# A nanobody against a PhnB-like domain protein, edit by edit

The target is a PhnB-like domain-containing protein from Eubacteriales; the sequence shown may be one domain of it. The binder is a nanobody of 114 residues, numbered straight along the chain rather than by an antibody scheme. None of these binders was made or tested in a laboratory: the structures and the effects on binding are all computed.

Target sequence: MITPFINFAGRCSEALAFYEKVLGGQDKRVMYYKDAPPNPDFPIPDNMKDYVLHAEMTICGTKVSFSDTQQDVVRGDMISLAINYPTADEVKDAFNRLKEDGEVLMELAPQFFSPMYGWVKDKFGIGWQIICQ

Starting design: QVQLVETGGGLVQPGGSLRLSCTASGFTISGKLMTWYRQAPGKQRELVAVIYELRNFINYTDSVRGRFTISRDNTKNMVYLQMNSLKPEDTAVYYCNVPFNDSWGQGTQVTVSS

The predicted pose of the binder on its target:
């Protein structure tokens, strides 16, 4: 079994709220860096106390894991997540929600393989292919 | 199914040592955050130690810092808690877990006689 694990560099809580709202993400569970016991010899920097140490959410039937790393993350185009909806209207709705402040990689259109398809990189840099049958 | 089995508890004198083991099955622990909790009679379960190697994060509750050491062996799918300089207040049932798993194991009893 392969499980998606998405790393952020401080925006994890914002991303979780976004996916909960725009994709109907369910069963959000979060452990913050501040929820761990304090270590006086190696204190957590103030800017990381509200960062996510580990989180989980179910998005469109798939459990996805999330965390904030202490280092910058590099965005790439090699991997996208595909969402299958039953109808073209659901594809259009999800695409339009996900594209806000993002980058459209392929505009919504019928394709030889689907009555409606779109490809978008959301505002956090995550690629989504939205497709129906 | 996630399953976690704790072993290594027992009766020990104050100042003594025990090594607890946690055997995981139904998943691999590599790259996962792992925890030890304890529950004393009449008290709520409390977090004792955390290890998350993907974030270089190891931490302990204040009452055990410097005395307990959490570690892992990913090849054996096991997590350990080395408990040194044990005190009567360390008497509790000890549990290992992964984040957000609501199915606790049986735990292992540690009793430190005064």
């Amino acid at each position: 079994m392969i499980t998606p694990f998405i790393n952020f560099a401080g925006r994890c809580s914002e991303a979780l709220a976004f996916y909960e709202k725009v994709l109907g993400g369910q069963d959000k569970r979060v452990m913050y860096y501040k929820d761990a016991p304090p270590n006086p010899d190696f204190p957590i920097p103030d800017n990381m106390k509200d960062y996510v140490l580990h989180a989980e959410m179910t998005i469109c039937g798939t459990k996805v894991s999330f965390s904030d790393t202490q280092q910058d993350v590099v965005r790439g185009d090699m991997i996208s997540l595909a969402i299958n909806y039953p109808t073209a209207d659901e594809v259009k709705d999800a695409f339009n929600r996900l594209k806000e402040d993002g980058e459209v990689l392929m505009e919504l259109a019928p394709q030889f393989f689907s009555p409606m398809y779109g490809w978008v990189k959301d505002k956090f840099g995550i690629g989504w292919q939205i497709i129906c049958q | 199914q996630v399953q976690l089995v704790e072993t290594g508890g027992g009766l020990v004198q104050p100042g003594g040592s025990l090594r607890l083991s946690c055997t995981a099955s139904g998943f691999t622990i590599s790259g996962k955050l792992m925890t030890w909790y304890r529950q004393a009679p009449g008290k709520q379960r409390e977090l004792v130690a955390v290890i998350y190697e993907l974030r270089n994060f190891i931490n302990y509750t204040d009452s055990v810092r410097g005395r307990f050491t959490i570690s892992r062996d990913n090849t054996k799918n096991m997590v350990y808690l080395q408990m040194n300089s044990l005190k009567p207040e360390d008497t509790a049932v000890y549990y290992c877990n992964v984040p957000f798993n609501d199915s606790w194991g049986q735990g292992t009893q540690v009793t430190v006689s005064s």

## The starting design and how it sits

In the model, the nanobody lies across a patch of the target built from strands and a proline-rich loop. From CDR3, Phe100 reaches the strand residues Arg29, Val30 and Met31 and also packs on His54, Ala55 and Glu56. Beside it, Asp102 forms a salt bridge with target Arg29, and Pro99 packs on target His54.

Leu33 in CDR1 packs on target Met31 and Leu53. In CDR2, Tyr52 packs on Leu53 and hydrogen-bonds to His54, while Phe57 sits against Tyr33, Ala36 and Leu53. Arg55 hydrogen-bonds to Asn7, Ser67 and the backbone of Asp68, and packs on Thr69.

The target's loop at Pro37 to Pro40 meets the edge of the nanobody. Asn59 hydrogen-bonds to the backbone of Pro37, framework residues Leu47 and Thr61 pack on Pro37, and framework Arg65 hydrogen-bonds to the backbone of Pro38 while packing on Asn39 and Pro40.

Each candidate below is compared with the running best at that point, which at first is this design.

## 1. R55G/I58V/P99I

This candidate is predicted to bind better than the starting design, and it became the running best. Gly55 has no side chain to replace the contacts of Arg55 with target Asn7, Ser67, Asp68 and Thr69, so all of them went. In CDR3, Ile99 packed on target Met31 as well as His54, where Pro99 had reached only His54. Val58 gained a hydrogen bond from its backbone to target Asn39. The added hydrophobic contact at 99 may have helped, but the three edits came together and their shares cannot be separated here.

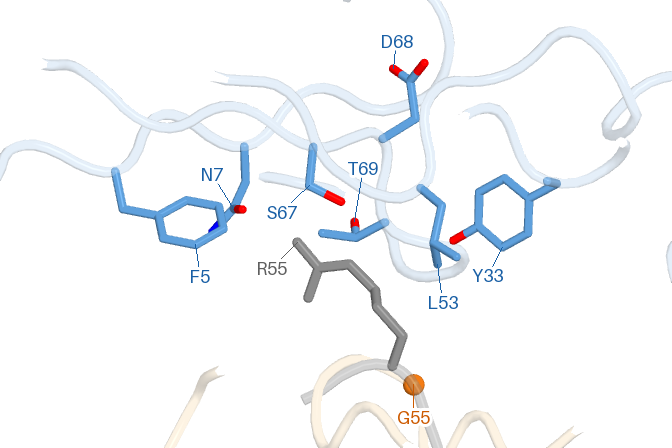
Close-up of R55G, with target residues including Asn7, Ser67, Asp68 and Thr69; the old side chain is gray, the new one orange and the target blue. Dashes in these pictures mark polar contacts in a single prediction; some don't hold up in repeat predictions, and the text doesn't count them.

## 2. T28S/V58I/I99L

The combination is predicted to be neutral, so the running best stayed as it was. Thr28 in CDR1 had no steady target contact, and neither did Ser28. Ile58 made only marginal contact with target Asn39, in place of the backbone hydrogen bond from Val58. Leu99 packed on Met31 and His54 just as Ile99 had. Isoleucine and leucine are similar in size and both hydrophobic, which probably explains why the CDR3 contact survived.

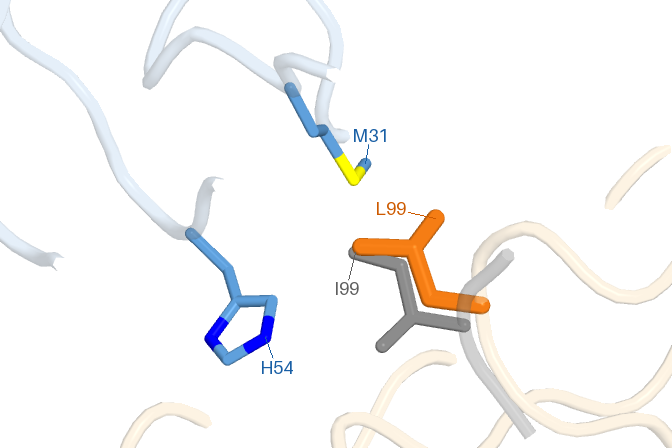
Close-up of I99L beside target Met31 and His54.

## 3. G55R

Predicted affinity is much higher with this single edit, which was carried forward. Arg55 again hydrogen-bonded to target Asn7, Ser67 and the backbone of Asp68, and it packed on Leu53, Asp68 and Thr69, where Gly55 had offered no steady contact. A long, polar, charged side chain seems well suited to this largely polar corner. The result also suggests that the gain in candidate 1 came despite R55G, not because of it.

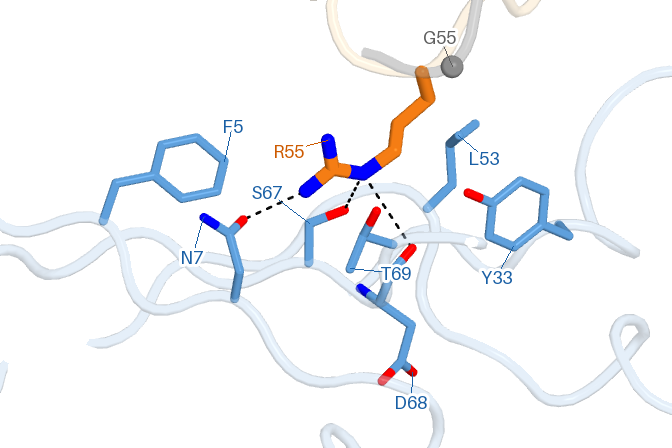
Close-up of G55R, with target Asn7, Leu53, Ser67, Asp68 and Thr69 among the residues drawn.

## 4. L33V/R55H/I99T

This triple edit is predicted to be strongly deleterious, and it was not kept. Val33 packed on target His54 instead of Met31 and Leu53. His55 kept a hydrogen bond to Ser67 and packing on Ser67 and Thr69, but lost Asn7 and the backbone of Asp68. Thr99 still touched Met31 but no longer His54. Smaller or shorter side chains at all three positions probably left the interface less well filled, though no single edit can be blamed.

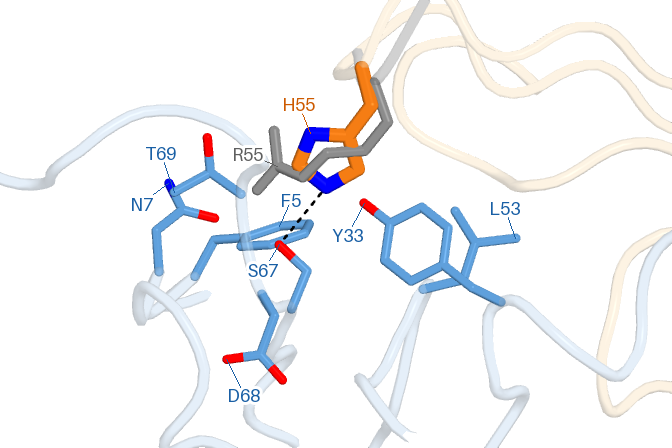
Close-up of R55H, with target Asn7, Ser67, Asp68 and Thr69 among the residues drawn.

## 5. F57L

The candidate ranks lower than the running best, which was retained. Phe57 in CDR2 had packed on target Tyr33, Ala36 and Leu53; Leu57 held only Leu53. Nearby, Leu54 lost its packing on target Phe5, while the backbone of Val58 gained a hydrogen bond to Asn39. The likely reason is that leucine, smaller and not aromatic, covers less of this hydrophobic pocket.

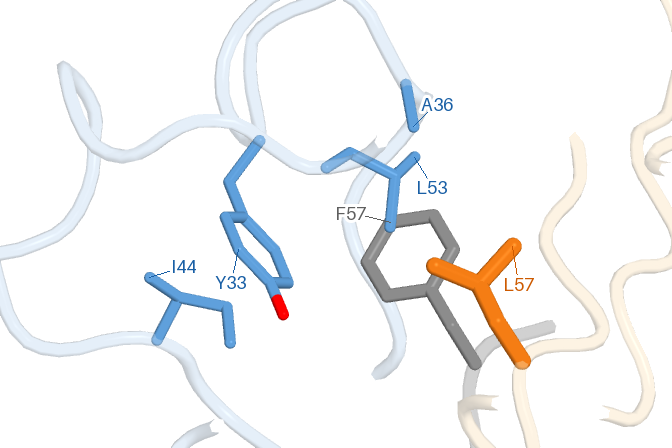
Close-up of F57L, showing target Tyr33, Ala36, Ile44 and Leu53.

## 6. L54N/R55Q/I99A

Binding is predicted to be much worse with these three edits, and none was carried forward. Asn54 hardly met target Phe5, on which Leu54 had packed. Gln55 still hydrogen-bonded to Asn7 and gained a bond to Thr69, but lost those to Ser67 and the backbone of Asp68. Ala99 retained only a slight contact with His54. Tyr52 gained a hydrogen bond to Ser67, evidently not enough to compensate. Lost hydrophobic surface at 54 and 99 is a plausible cause, but the edits were not tried separately.

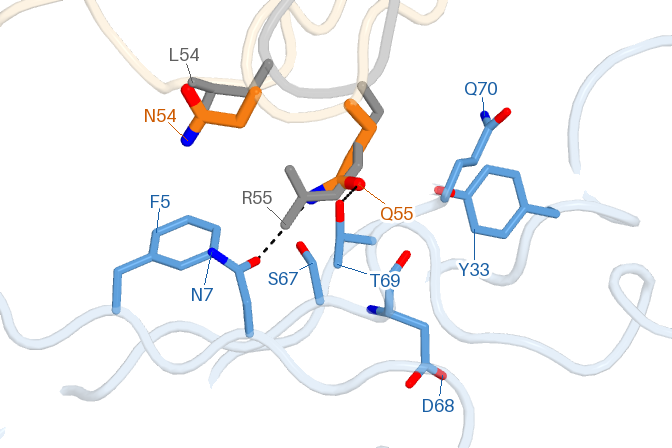
Close-up of R55Q and L54N, with target Phe5, Asn7, Ser67, Asp68 and Thr69 among the residues drawn.

## 7. Y52F

Removing one hydroxyl group is predicted to be damaging, and the running best stood. Phe52 packed on target Leu53 and His54 as Tyr52 had, but the hydrogen bond to His54 was gone. Asn59 gained packing on target Asn39. Since the aromatic packing was preserved, the lost hydrogen bond is the likeliest reason.

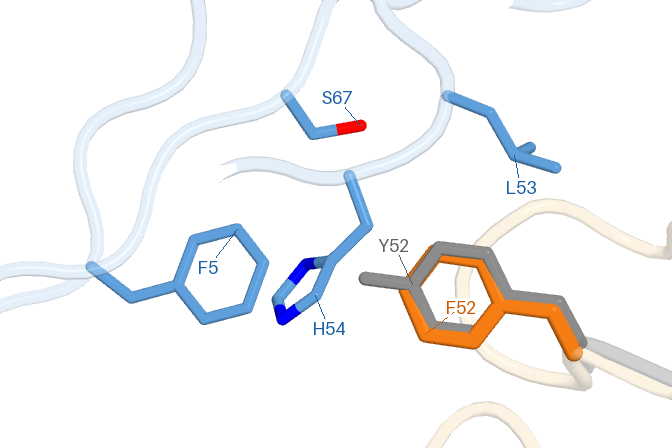
Close-up of Y52F, showing target Phe5, Leu53, His54 and Ser67.

## 8. L33S

This edit is predicted to be severely deleterious and was dropped. Leu33 in CDR1 had packed on target Met31 and Leu53. The model could not place Ser33 with confidence, so its new contacts cannot be described. A small polar side chain is a poor match for two hydrophobic neighbors, which probably accounts for the drop.

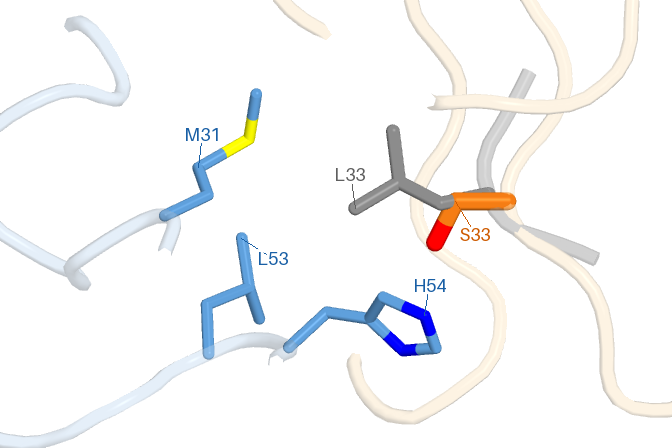
Close-up of L33S, showing target Met31, Leu53 and His54.

## 9. D102S

Predicted affinity is lower, and the edit was not carried forward. Asp102 in CDR3 had formed a salt bridge with target Arg29; Ser102 made no steady contact with the target. The backbone of Phe100 gained a hydrogen bond to Arg29. Serine has no charge to pair with the arginine, and that loss likely outweighed the new bond.

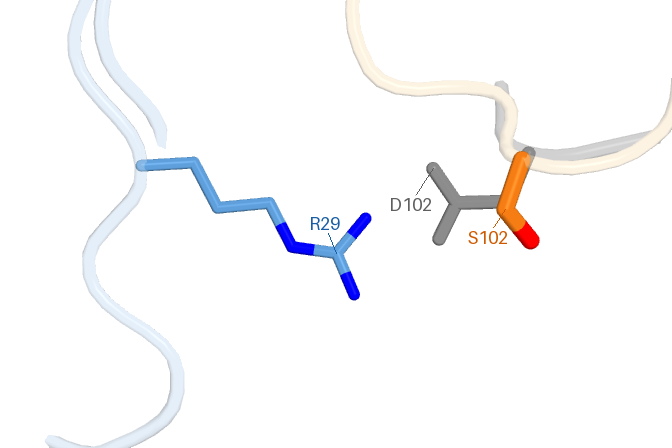
Close-up of D102S beside target Arg29.

## 10. R55Y

The tyrosine candidate is predicted to bind worse than the running best, which kept Arg55. Tyr55 packed on target Leu53, Ser67 and Thr69 and hydrogen-bonded to Ser67, but the bonds to Asn7 and the backbone of Asp68 were lost. Asn59 gained packing on Asn39. It appears that an aromatic ring can fill the space here without matching arginine's polar contacts.

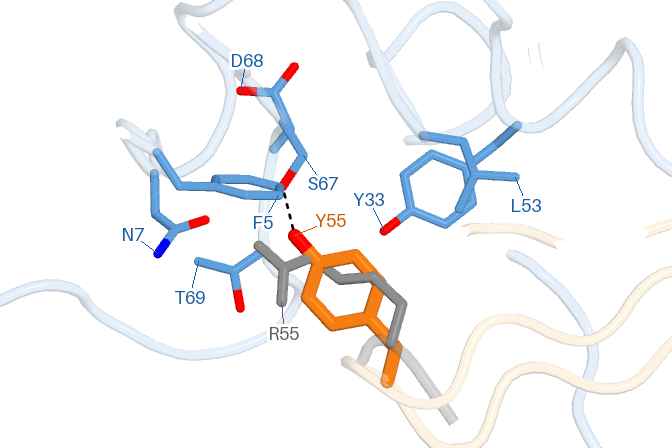
Close-up of R55Y, with target Asn7, Leu53, Ser67, Asp68 and Thr69 among the residues drawn.

## 11. F57P

Proline at this position is predicted to be highly damaging, so the running best was unchanged. Pro57 left target Tyr33, Ala36 and Leu53 and packed on Phe42 instead. The disturbance spread: Arg55 lost its hydrogen bonds to Asn7 and Ser67 and its packing on Leu53. New contacts from the backbone of Val58 to Asn39 and from Thr61 to Pro37 did not make up for this. Proline lacks the aromatic ring and restricts the backbone, and either could have contributed.

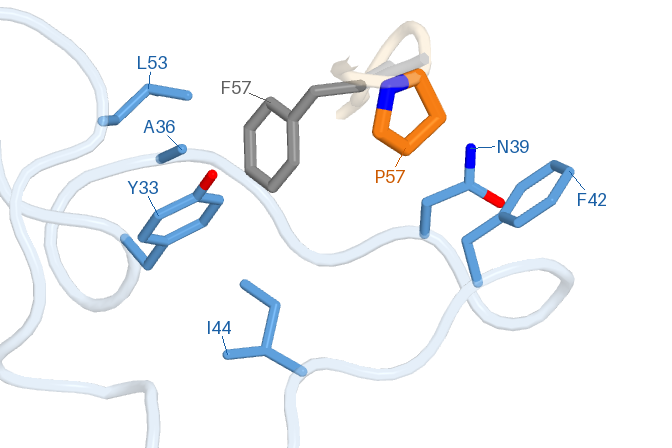
Close-up of F57P, with target Tyr33, Ala36, Phe42 and Leu53 among the residues drawn.

## 12. I99N

The edit is predicted to be deleterious, and Ile99 stayed. Asn99 kept packing on target His54 and gained both packing and a hydrogen bond with Glu56, but left Met31. Elsewhere, Leu33 exchanged Leu53 for His54, Phe57 reached Ile44 and Asp62 packed on Pro37. A polar side chain probably gives up hydrophobic contact that the new hydrogen bond does not repay.

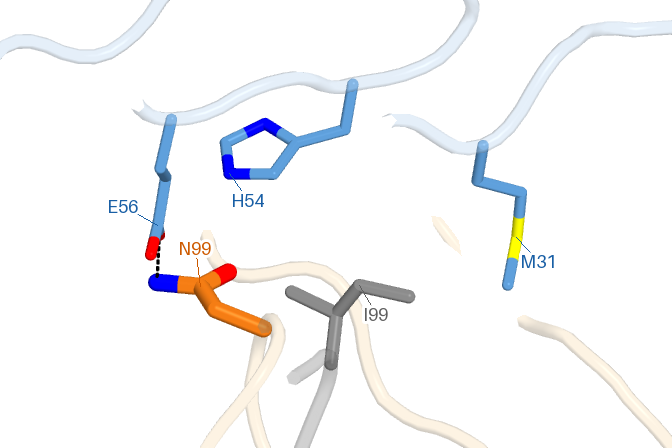
Close-up of I99N, showing target Met31, His54 and Glu56.

## 13. I29L/K32A/I99L

The three edits together rank lower than the running best and were set aside. In CDR1, neither Ile29 nor Lys32 had a steady target contact, and their replacements had none either. Leu99 still packed on Met31 and His54, and Asn59 gained packing on Asn39. The contacts do not explain this result.

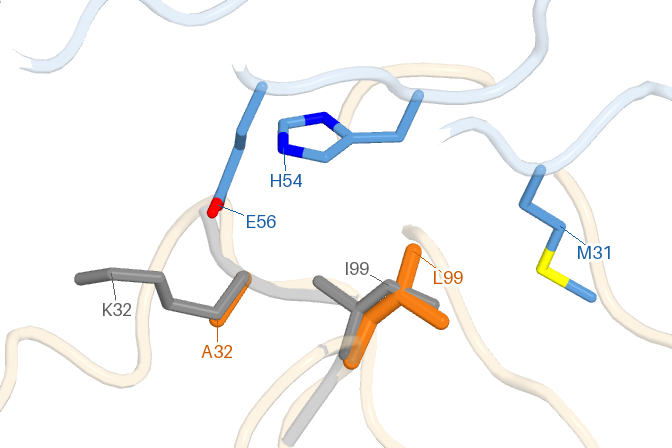
Close-up of I99L and K32A, with target Met31, His54 and Glu56.

## 14. Y52F/I99P/F100Y

This candidate is predicted to bind far worse, and the running best was kept. Before the edits, Tyr52 and Ile99 met at target His54, and Phe100 spanned Arg29 to Met31 and His54 to Glu56. None of the three new side chains could be placed with confidence, so the model offers no reliable contacts from which to explain the loss or divide it among the edits.

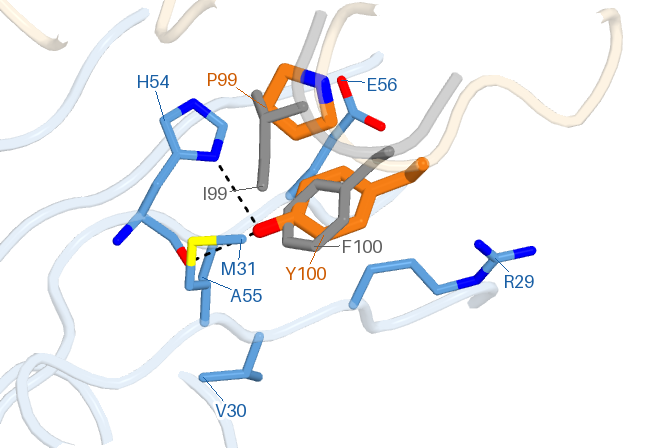
Close-up of F100Y and I99P, with target Arg29, Val30, Met31, His54, Ala55 and Glu56.

## 15. D102Q

Glutamine here is predicted to be strongly deleterious and was not retained. Gln102 packed on target Arg29 but lacked the salt bridge made by Asp102. The backbone of Phe100 gained a hydrogen bond to Arg29, while Leu54 lost its packing on Phe5. As with serine, the missing negative charge is the likely cause. Why glutamine fell further than serine is not clear from the contacts.

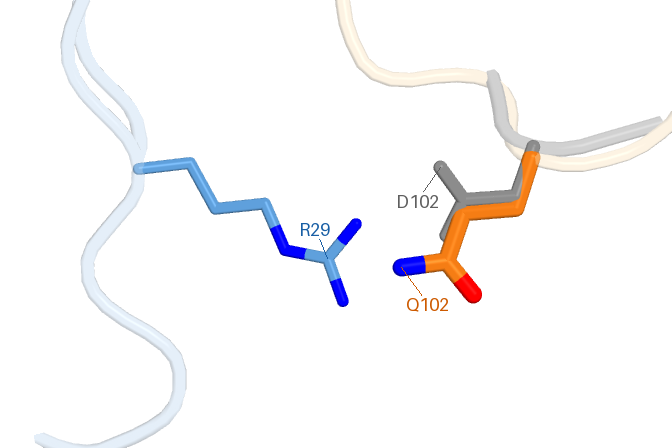
Close-up of D102Q beside target Arg29.

## 16. N59T

The candidate is predicted to bind better, and it became the new running best. Thr59 in CDR2 kept the hydrogen bond to the backbone of target Pro37 and added packing on the same proline. Threonine pairs a hydroxyl with a methyl group, which may suit a spot offering both a polar backbone and a hydrophobic ring.

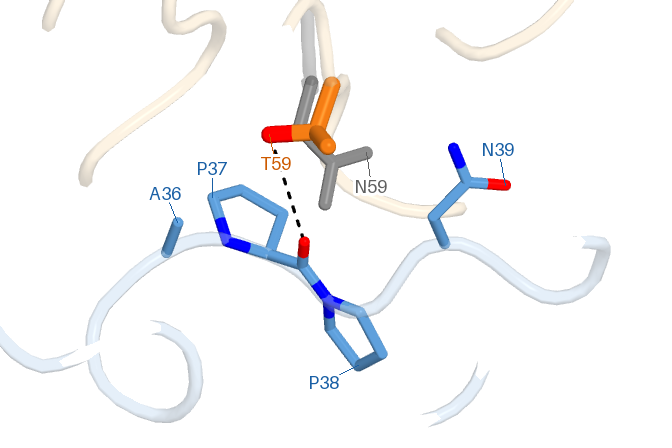
Close-up of N59T, showing target Ala36, Pro37, Pro38 and Asn39.

## The overall best

The last candidate is the overall best. It differs from the starting design by I58V, P99I and N59T, and its predicted affinity is much higher.

Final design: QVQLVETGGGLVQPGGSLRLSCTASGFTISGKLMTWYRQAPGKQRELVAVIYELRNFVTYTDSVRGRFTISRDNTKNMVYLQMNSLKPEDTAVYYCNVIFNDSWGQGTQVTVSS

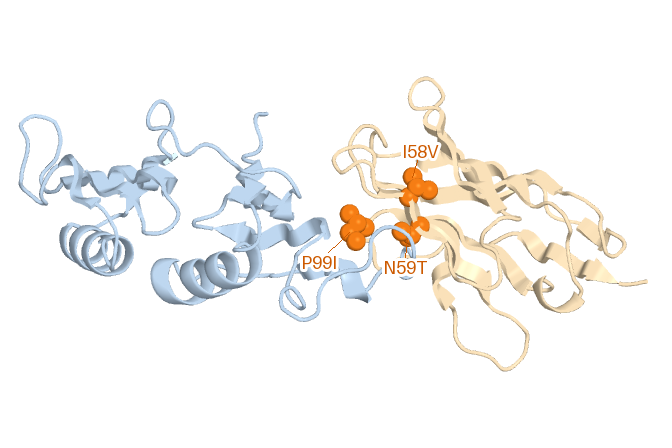
The whole final complex, target pale blue and binder pale orange, with the side chains that differ from the start as orange spheres.

## What this target wants from a binder

The predictions favor a hydrophobic center with polar anchors around it. Position 33 needs a hydrophobic side chain against target Met31 and Leu53: leucine served, and serine alone was very costly. Position 57 favors phenylalanine against Tyr33, Ala36 and Leu53, with leucine worse and proline much worse. Position 52 favors tyrosine, which combines packing with a hydrogen bond to His54.

At position 55, arginine is the best supported choice, reaching Asn7, Ser67 and Asp68. It clearly beat glycine and tyrosine in single edits; histidine and glutamine appeared only in losing combinations. Position 102 should carry a negative charge for target Arg29, since neither serine nor glutamine replaced aspartate.

Position 99 favors isoleucine over asparagine. Leucine kept the same contacts but was never tried alone, and threonine, alanine and proline fell only alongside other edits. Phe100 makes the broadest contact, yet its importance was not isolated. Threonine at 59 is favored for the Pro37 loop. Leu47 and Arg65 also touch that loop and were never varied, so keeping them is the cautious choice.

What to avoid, on these predictions, is a polar side chain in the hydrophobic center, the loss of charge opposite Arg29, and a trade of Arg55 for a side chain that makes fewer polar contacts.